How do you grip a protein surface that mixes greasy side chains, exposed backbone and acidic groups? A binder has to cover the first while replacing the hydrogen bonds that water offers the other two. Here the target is a CYTH domain-containing protein, the site is mostly strands and loops, and the binder is a nanobody.

The target: MGIEIERKYLIASAGWRDLVTATQLLRQGYLTAGSGVTVRVRTVDDRLGYITIKSGGSALARAEFEYEVPIADARQMLGYVRGAQIEKLRHLLDLPDGDWVVDEFQGRHAGLLIAEVELESPTRKLDLPDWLGDEVTGDPQYYNSSLAMLVGGEI

The starting nanobody: QVQLQESGGGLVQAGGSLRLSCAASGSVSSILTMGWYRQAPGKLRELVAAITRGGMTVYADSVKGRFTISRDNAKNTVYLQMNSLKAEDTAVYYCNARAFEDYKLHRYWGQGTQVTVSS

The two are predicted to dock like this:
Amino acid sequence: MGIEIERKYLIASAGWRDLVTATQLLRQGYLTAGSGVTVRVRTVDDRLGYITIKSGGSALARAEFEYEVPIADARQMLGYVRGAQIEKLRHLLDLPDGDWVVDEFQGRHAGLLIAEVELESPTRKLDLPDWLGDEVTGDPQYYNSSLAMLVGGEI
Amino acid sequence: QVQLQESGGGLVQAGGSLRLSCAASGSVSSILTMGWYRQAPGKLRELVAAITRGGMTVYADSVKGRFTISRDNAKNTVYLQMNSLKAEDTAVYYCNARAFEDYKLHRYWGQGTQVTVSS
Repeated sequence: MGIEIERKYLIASAGWRDLVTATQLLRQGYLTAGSGVTVRVRTVDDRLGYITIKSGGSALARAEFEYEVPIADARQMLGYVRGAQIEKLRHLLDLPDGDWVVDEFQGRHAGLLIAEVELESPTRKLDLPDWLGDEVTGDPQYYNSSLAMLVGGEI
Repeated sequence: QVQLQESGGGLVQAGGSLRLSCAASGSVSSILTMGWYRQAPGKLRELVAAITRGGMTVYADSVKGRFTISRDNAKNTVYLQMNSLKAEDTAVYYCNARAFEDYKLHRYWGQGTQVTVSS
């Protein structure tokens, strides 16, 4: 809640798999589409539900407001999303220099892996793991909201 | 919930040594990474060193070769051995733990311990 500071990377190799300590199933979708402020519904392991409002902000830092909602409401709201639902496994990694996850997309985007790290400062230096690929922070192609809209009606 | 209790801070002359300790209690099985941050007056809190459950470490460039982080997983305790202390090491040192509980990643902080290095 407040300002989210994060960086995103593609994955070049499988070294991250040995670092996984927990995995969550995320299902999510967007009640609003396009540029500007987004409203996202998300369930975690079909047990917790969230509504998240994010600003259009900068590539690195965005205002974020997240509220837990009843899981039954979240499930129902997932039926109202624009575009497609996103399903992904979020793997939490045990690395010393940030809150790292690897998102392993399922369904229509199967094969896509994105690493994310949440940081306390936009200027924080990181020792980047050798399994990372290119940094894609701020690239709209890899926003979850964009991925949800790209698959609308295909296949 | 995780509680962190720090010890070992104090006043020391430049060139001297201190050892900080931080013991975790509560839901300790959920703890992943433990570490130390520091904050000098008027500055942002910065990472000093961190260590994972598996023993991987990271150090700030300003402390490499002088500070050593270690961890006793059986005691849920992290240590920071600080050697060759300099005046610029003067700060409040905070223990930090990253834990996964209730389907969320949480960060826990100690209350801080003052380290003062005199010339």

Every structure and every effect on binding below is a computational prediction, not a measurement. Residues are numbered sequentially along each chain, without an antibody numbering scheme. All edits are to the binder, and each variant is compared with the working design, the best one so far.

The sequence containing T33M/L105H is predicted to bind more loosely, with no reliable pose. In CDR1, T33 hydrogen-bonds to target D94 and the backbone of target L95, while L105 in CDR3 rests on target L92. Methionine lacks threonine's hydroxyl and histidine is more polar than leucine, so either could be responsible.

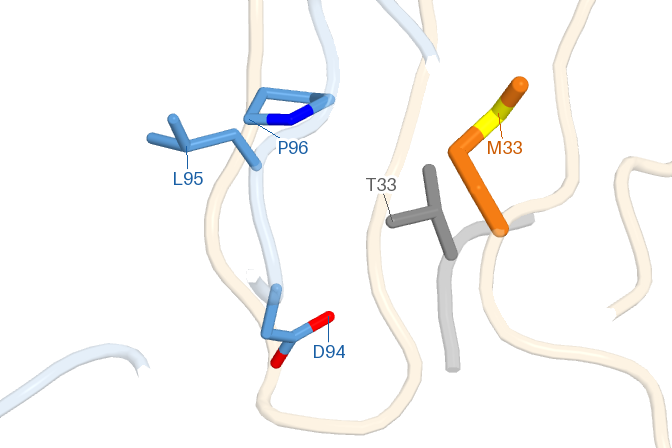
T33M beside target D94, L95 and P96, with the old side chain gray, the new one orange and target residues blue. The close-ups each come from a single predicted structure, whose polar contacts are dashed; a bond that most other predictions lack is treated as absent in the text.

Predicted affinity falls sharply following Y103I/R107E, and the model cannot settle on a complex. In CDR3, Y103 lies against target R47 and makes a backbone hydrogen bond to target Q24, while R107 forms a salt bridge with target D99. Glutamate would face that acid with a like charge, though losing the aromatic ring may also matter.

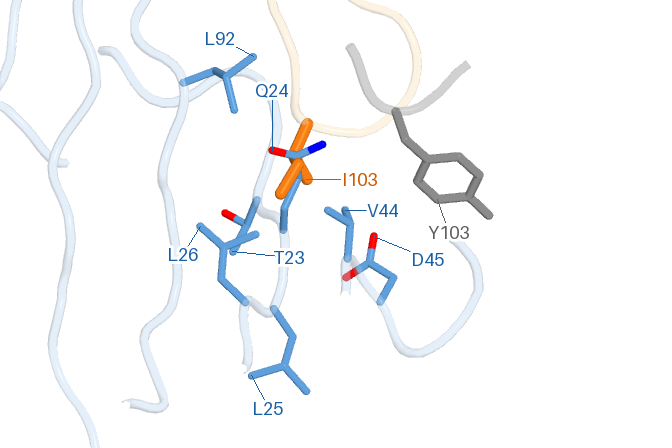
Y103I laid onto the earlier pose, near target Q24, V44 and D45.

Bearing T52K/Y103Q, the binder is expected to bind far less strongly, and its placement is uncertain. T52 in CDR2 nestles against the target's D94, L95 and P96, perhaps leaving no room for a long, charged lysine. Glutamine also takes away the ring at 103.

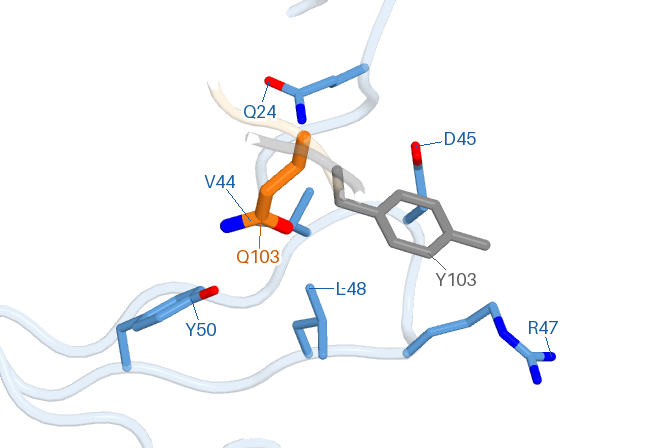
Y103Q laid onto the earlier pose, near target Q24, V44 and R47.

Computed binding strength for T52I/R107N is far below the working design's, again without a dependable pose. Isoleucine adds bulk against the target's 94–96 loop, and neutral asparagine cannot make a salt bridge with target D99.

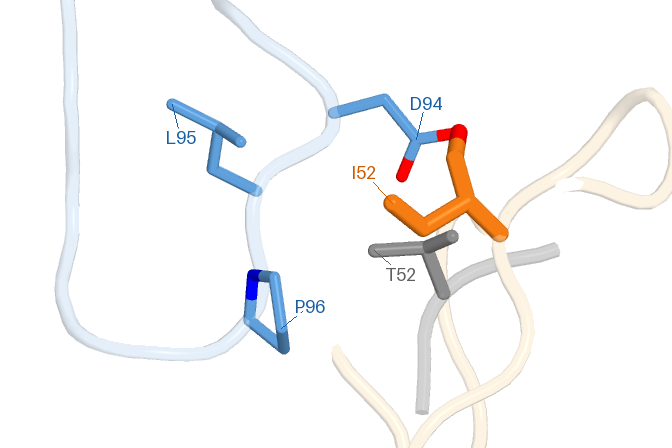
T52I beside target D94, L95 and P96.

The predicted effect of Y103W/L105F is neutral. W103 keeps the backbone bond to target Q24 and leans on target V44 and L48 instead of R47. F105 still covers target L92 and reaches target V101. This side of the interface seems to accept larger rings, but the starting sequence remains the working design.

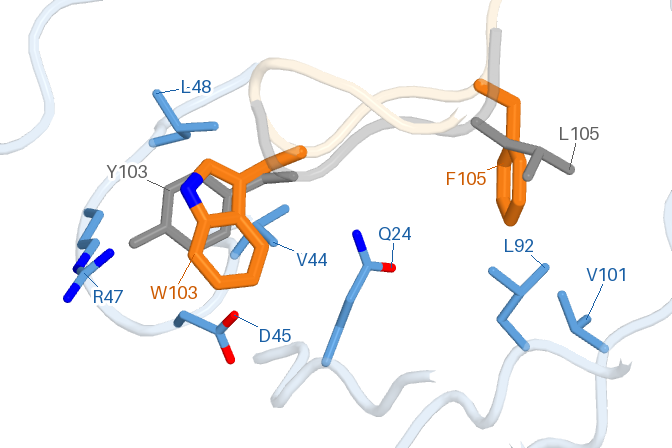
Y103W and L105F among target Q24, V44, L48, L92 and V101.

After L32D/V58P, the binder is predicted to bind much more loosely, and no trustworthy arrangement emerges. Aspartate puts a charge where CDR1's L32 touches target T21. Proline replaces a CDR2 valine lying against target P96 and D97, and may distort the binder's backbone there.

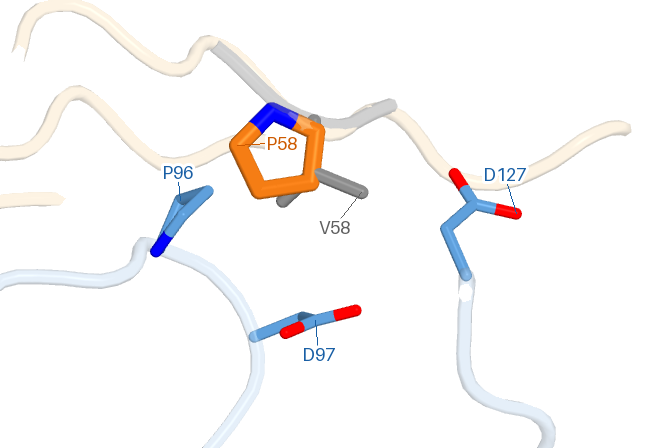
V58P laid onto the earlier pose, near target P96, D97 and D127.

The sequence containing T52A/V58T is predicted to bind much more tightly and becomes the working design. The smaller A52 still touches target D94, L95 and P96. T58, about the size of valine, keeps its contacts with target P96 and D97 and adds a hydrogen bond to target D127.

Nearby, the binder's G54 gains a backbone bond to target D94 as T33 loses its bond to that residue, and framework Y37 bonds to target E120. Alanine may let CDR2 seat better while the new hydroxyl suits its acidic surroundings, but the two effects cannot be separated.

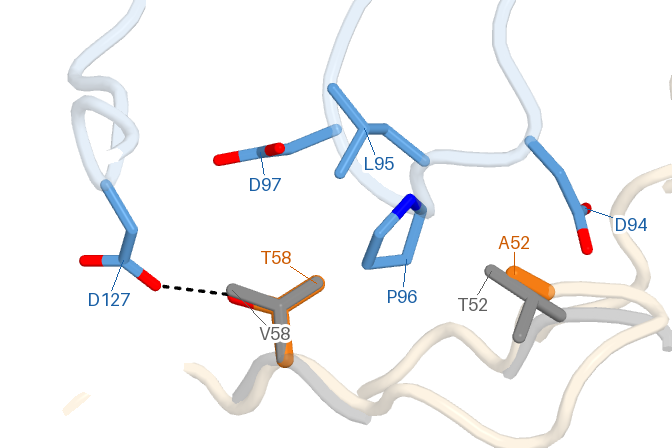
T52A and V58T with target D94, L95, P96, D97 and D127.

Modelled affinity drops steeply following A50P/M56D, leaving the pose unresolved. Both CDR2 residues touch target P96, and M56 also meets target L95. Aspartate is a poor chemical match for these nonpolar partners, and proline removes a backbone hydrogen-bond donor.

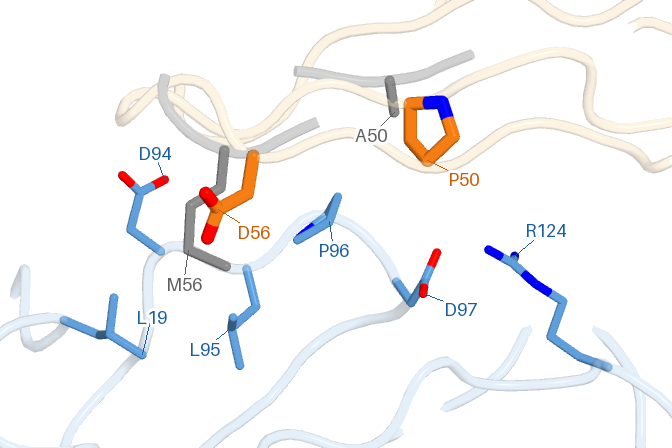
A50P and M56D near target L95, P96 and D97.

Bearing L32R/F100W, the binder is expected to bind with unchanged strength, so neither edit is kept. R32 trades leucine's contacts with target T21 and L92 for a hydrogen bond to the backbone of target L93. In CDR3, W100 stays on target L92 but touches target V101 instead of A22. The binder's Y103 shifts toward target R42 and Y50, and the gains and losses appear to balance.

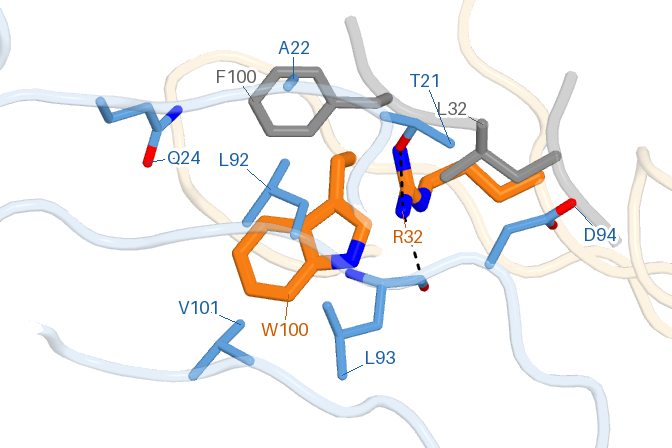
L32R and F100W among target T21, A22, L92, L93 and V101.

Computed binding strength for L32K/R107Y is lower than the working design's. K32 finds the same backbone partner as arginine did, while Y107 replaces the salt bridge to target D99 with a hydrogen bond. The binder's F100 also leaves target A22, and its L105 leaves target L92. That loss of nonpolar contact could explain the decline.

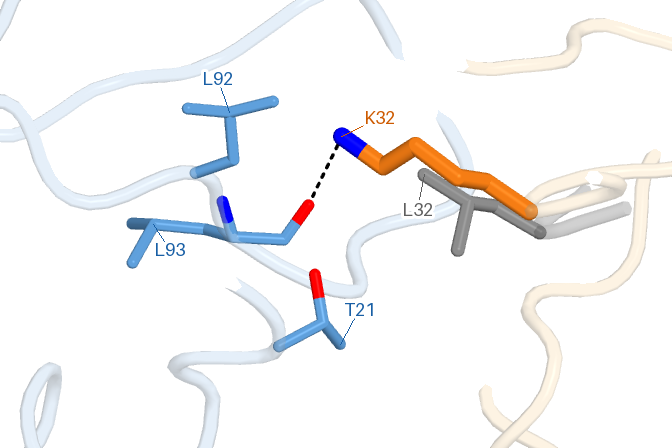
L32K beside target T21, L92 and L93.

The predicted effect of I51S/A52M is strongly negative, with no convincing pose. I51 only grazes target P96, so serine may matter more to CDR2's own structure. Methionine, like lysine and isoleucine before it, puts a larger side chain against the target's 94–96 loop, which suggests crowding, although each came with a second edit.

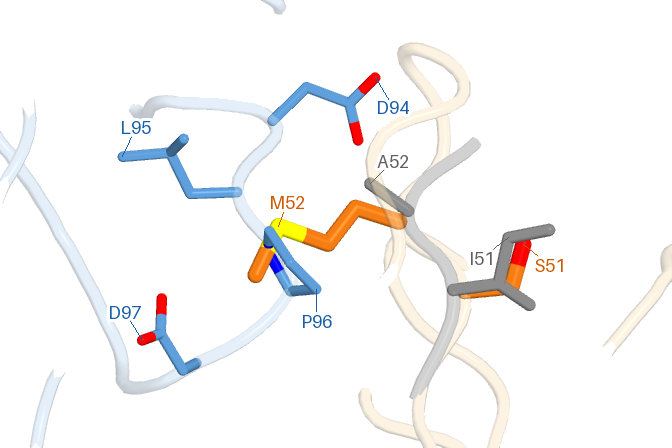
I51S and A52M laid onto the earlier pose, near target D94, L95 and P96.

After L32D/F100M, the binder is expected to bind more loosely. D32 gives up leucine's packing and just brushes target T21 and D94, the latter a fellow acid. M100 holds on to target L92 but loses target A22. A pose survives this time, so aspartate at 32 does not always prevent one.

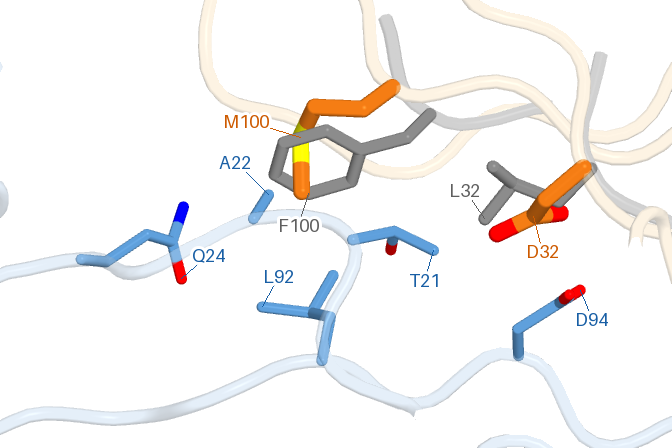
L32D and F100M near target T21, A22, L92 and D94.

The sequence containing A50V/D102M is predicted to bind far more loosely. V50 touches target P96 just as alanine does. In CDR3, D102 has no stable target partner, and M102 only skims target L48. The contacts do not explain so large a drop.

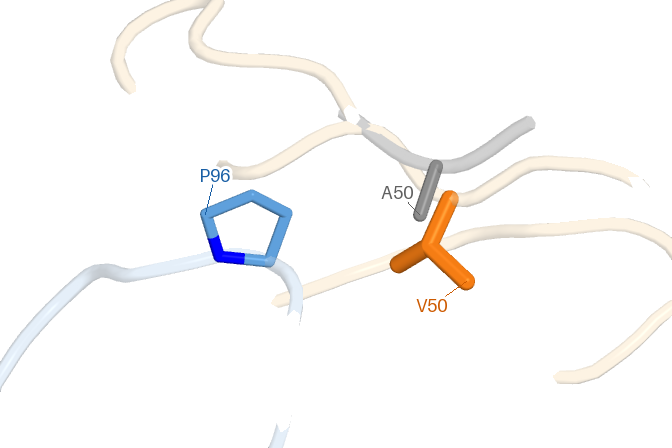
A50V beside target P96.

Expected affinity decreases greatly following R98G/R107N, and the binder's position becomes unclear. R98 in CDR3 hydrogen-bonds to the backbone of target L95 and G98 and, like R107, pairs with target D99. These edits remove both positive partners of that acid, a plausible cause.

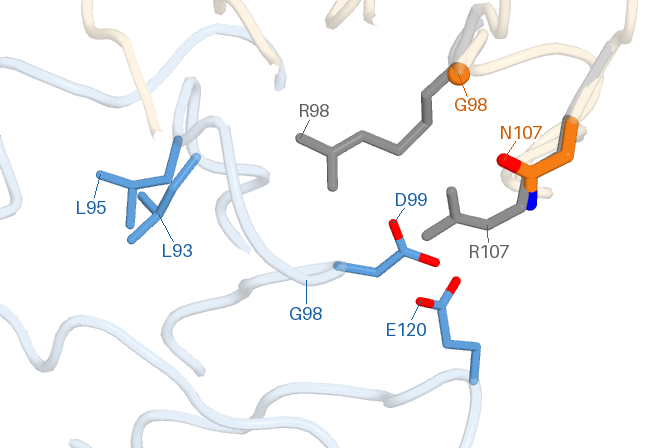
R98G and R107N laid onto the earlier pose, near target L95, G98 and D99.

Bearing A50W/R53L, the binder is predicted to bind much less strongly, and the model finds no credible fit. Tryptophan may be too big for alanine's place against target P96. Leucine cannot make the side-chain hydrogen bond from CDR2's R53 to target T21, though the backbone bond to target D94 does not itself require arginine.

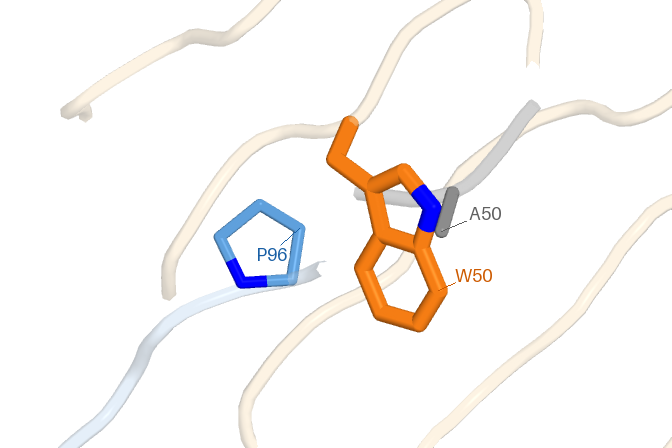
A50W beside target P96.

Computed binding strength for M56L/R98K is higher than the working design's, and both edits are carried forward. L56 keeps a nonpolar contact with target P96 but no longer reaches target L95. K98 retains the salt bridge to target D99 and the bond to target G98's backbone, dropping the one to target L95. Framework L47 comes to rest on target R124, while the binder's L32 leaves target L92. Both edits preserve the original chemistry, and the contacts offer no clear reason for the gain.

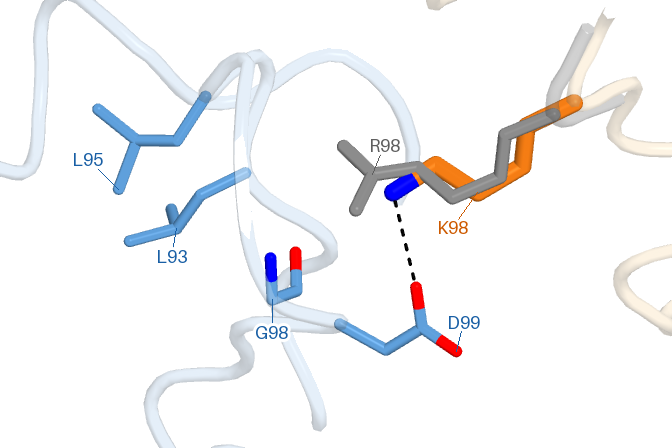
R98K with target L93, L95, G98 and D99.

The predicted effect of I31L/R107H is neutral, and the working design stays. Neither residue at CDR1 position 31 makes a lasting target contact. H107 hydrogen-bonds to target D99 in place of the salt bridge. The binder's T33 gains bonds to target D94, while its Y37 loses the bond to target E120 and A52 slips off target L95 and P96. With K98 present, a second salt bridge seems dispensable in this setting.

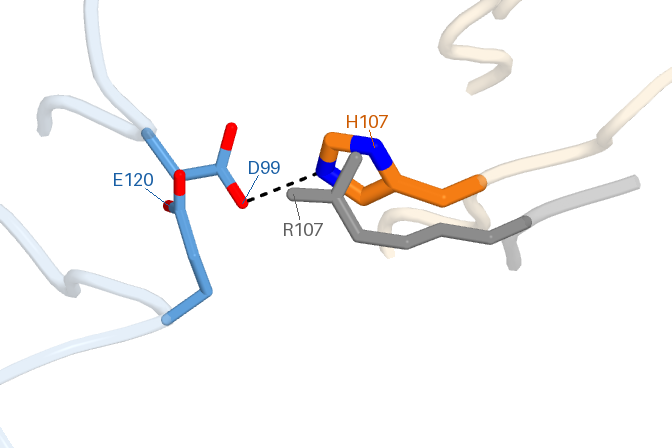
R107H near target D99 and E120.

The best design overall carries T52A/M56L/V58T/R98K. It is predicted to bind much more tightly than the start, with moderate confidence in the modelled interface.

Its sequence: QVQLQESGGGLVQAGGSLRLSCAASGSVSSILTMGWYRQAPGKLRELVAAIARGGLTTYADSVKGRFTISRDNAKNTVYLQMNSLKAEDTAVYYCNAKAFEDYKLHRYWGQGTQVTVSS

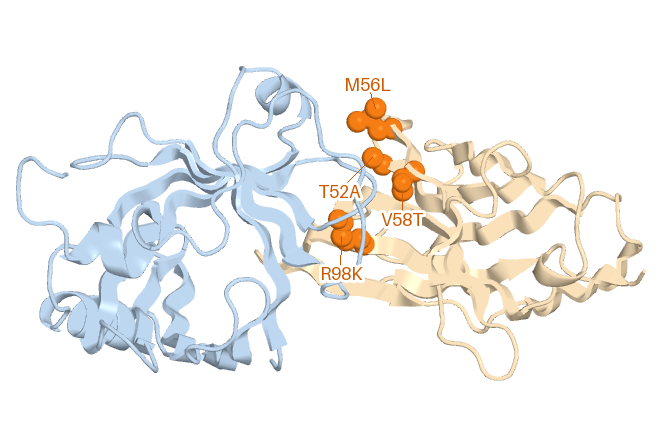
The final complex, with the target pale blue, the binder pale orange and side chains that differ from the start as orange spheres.

So what does this target want? The predictions favor a close fit around its D94–P96 loop, with small alanines at binder positions 50 and 52, leucine at 56 and threonine at 58. T58's bond to target D127 does not appear in the final model, so that bond may not be essential. The binder's T33, R53 and G54 secure the same loop with hydrogen bonds involving backbone atoms, and framework Y37 and L47 meet target E120 and R124.

At target D99, the predictions favor a positive charge from binder position 98, best as lysine alongside L56, supported by arginine or histidine at 107. Around target L92 they favor sizeable nonpolar side chains, F100 and L105, with an aromatic residue at 103 near target V44 and R47. Larger rings there are tolerated without apparent gain.

The things to avoid, judging from paired edits, are bulk at binder positions 50 and 52, proline at 50 or 58, acids at 32, 56 or 107, and leaving target D99 without a positive partner.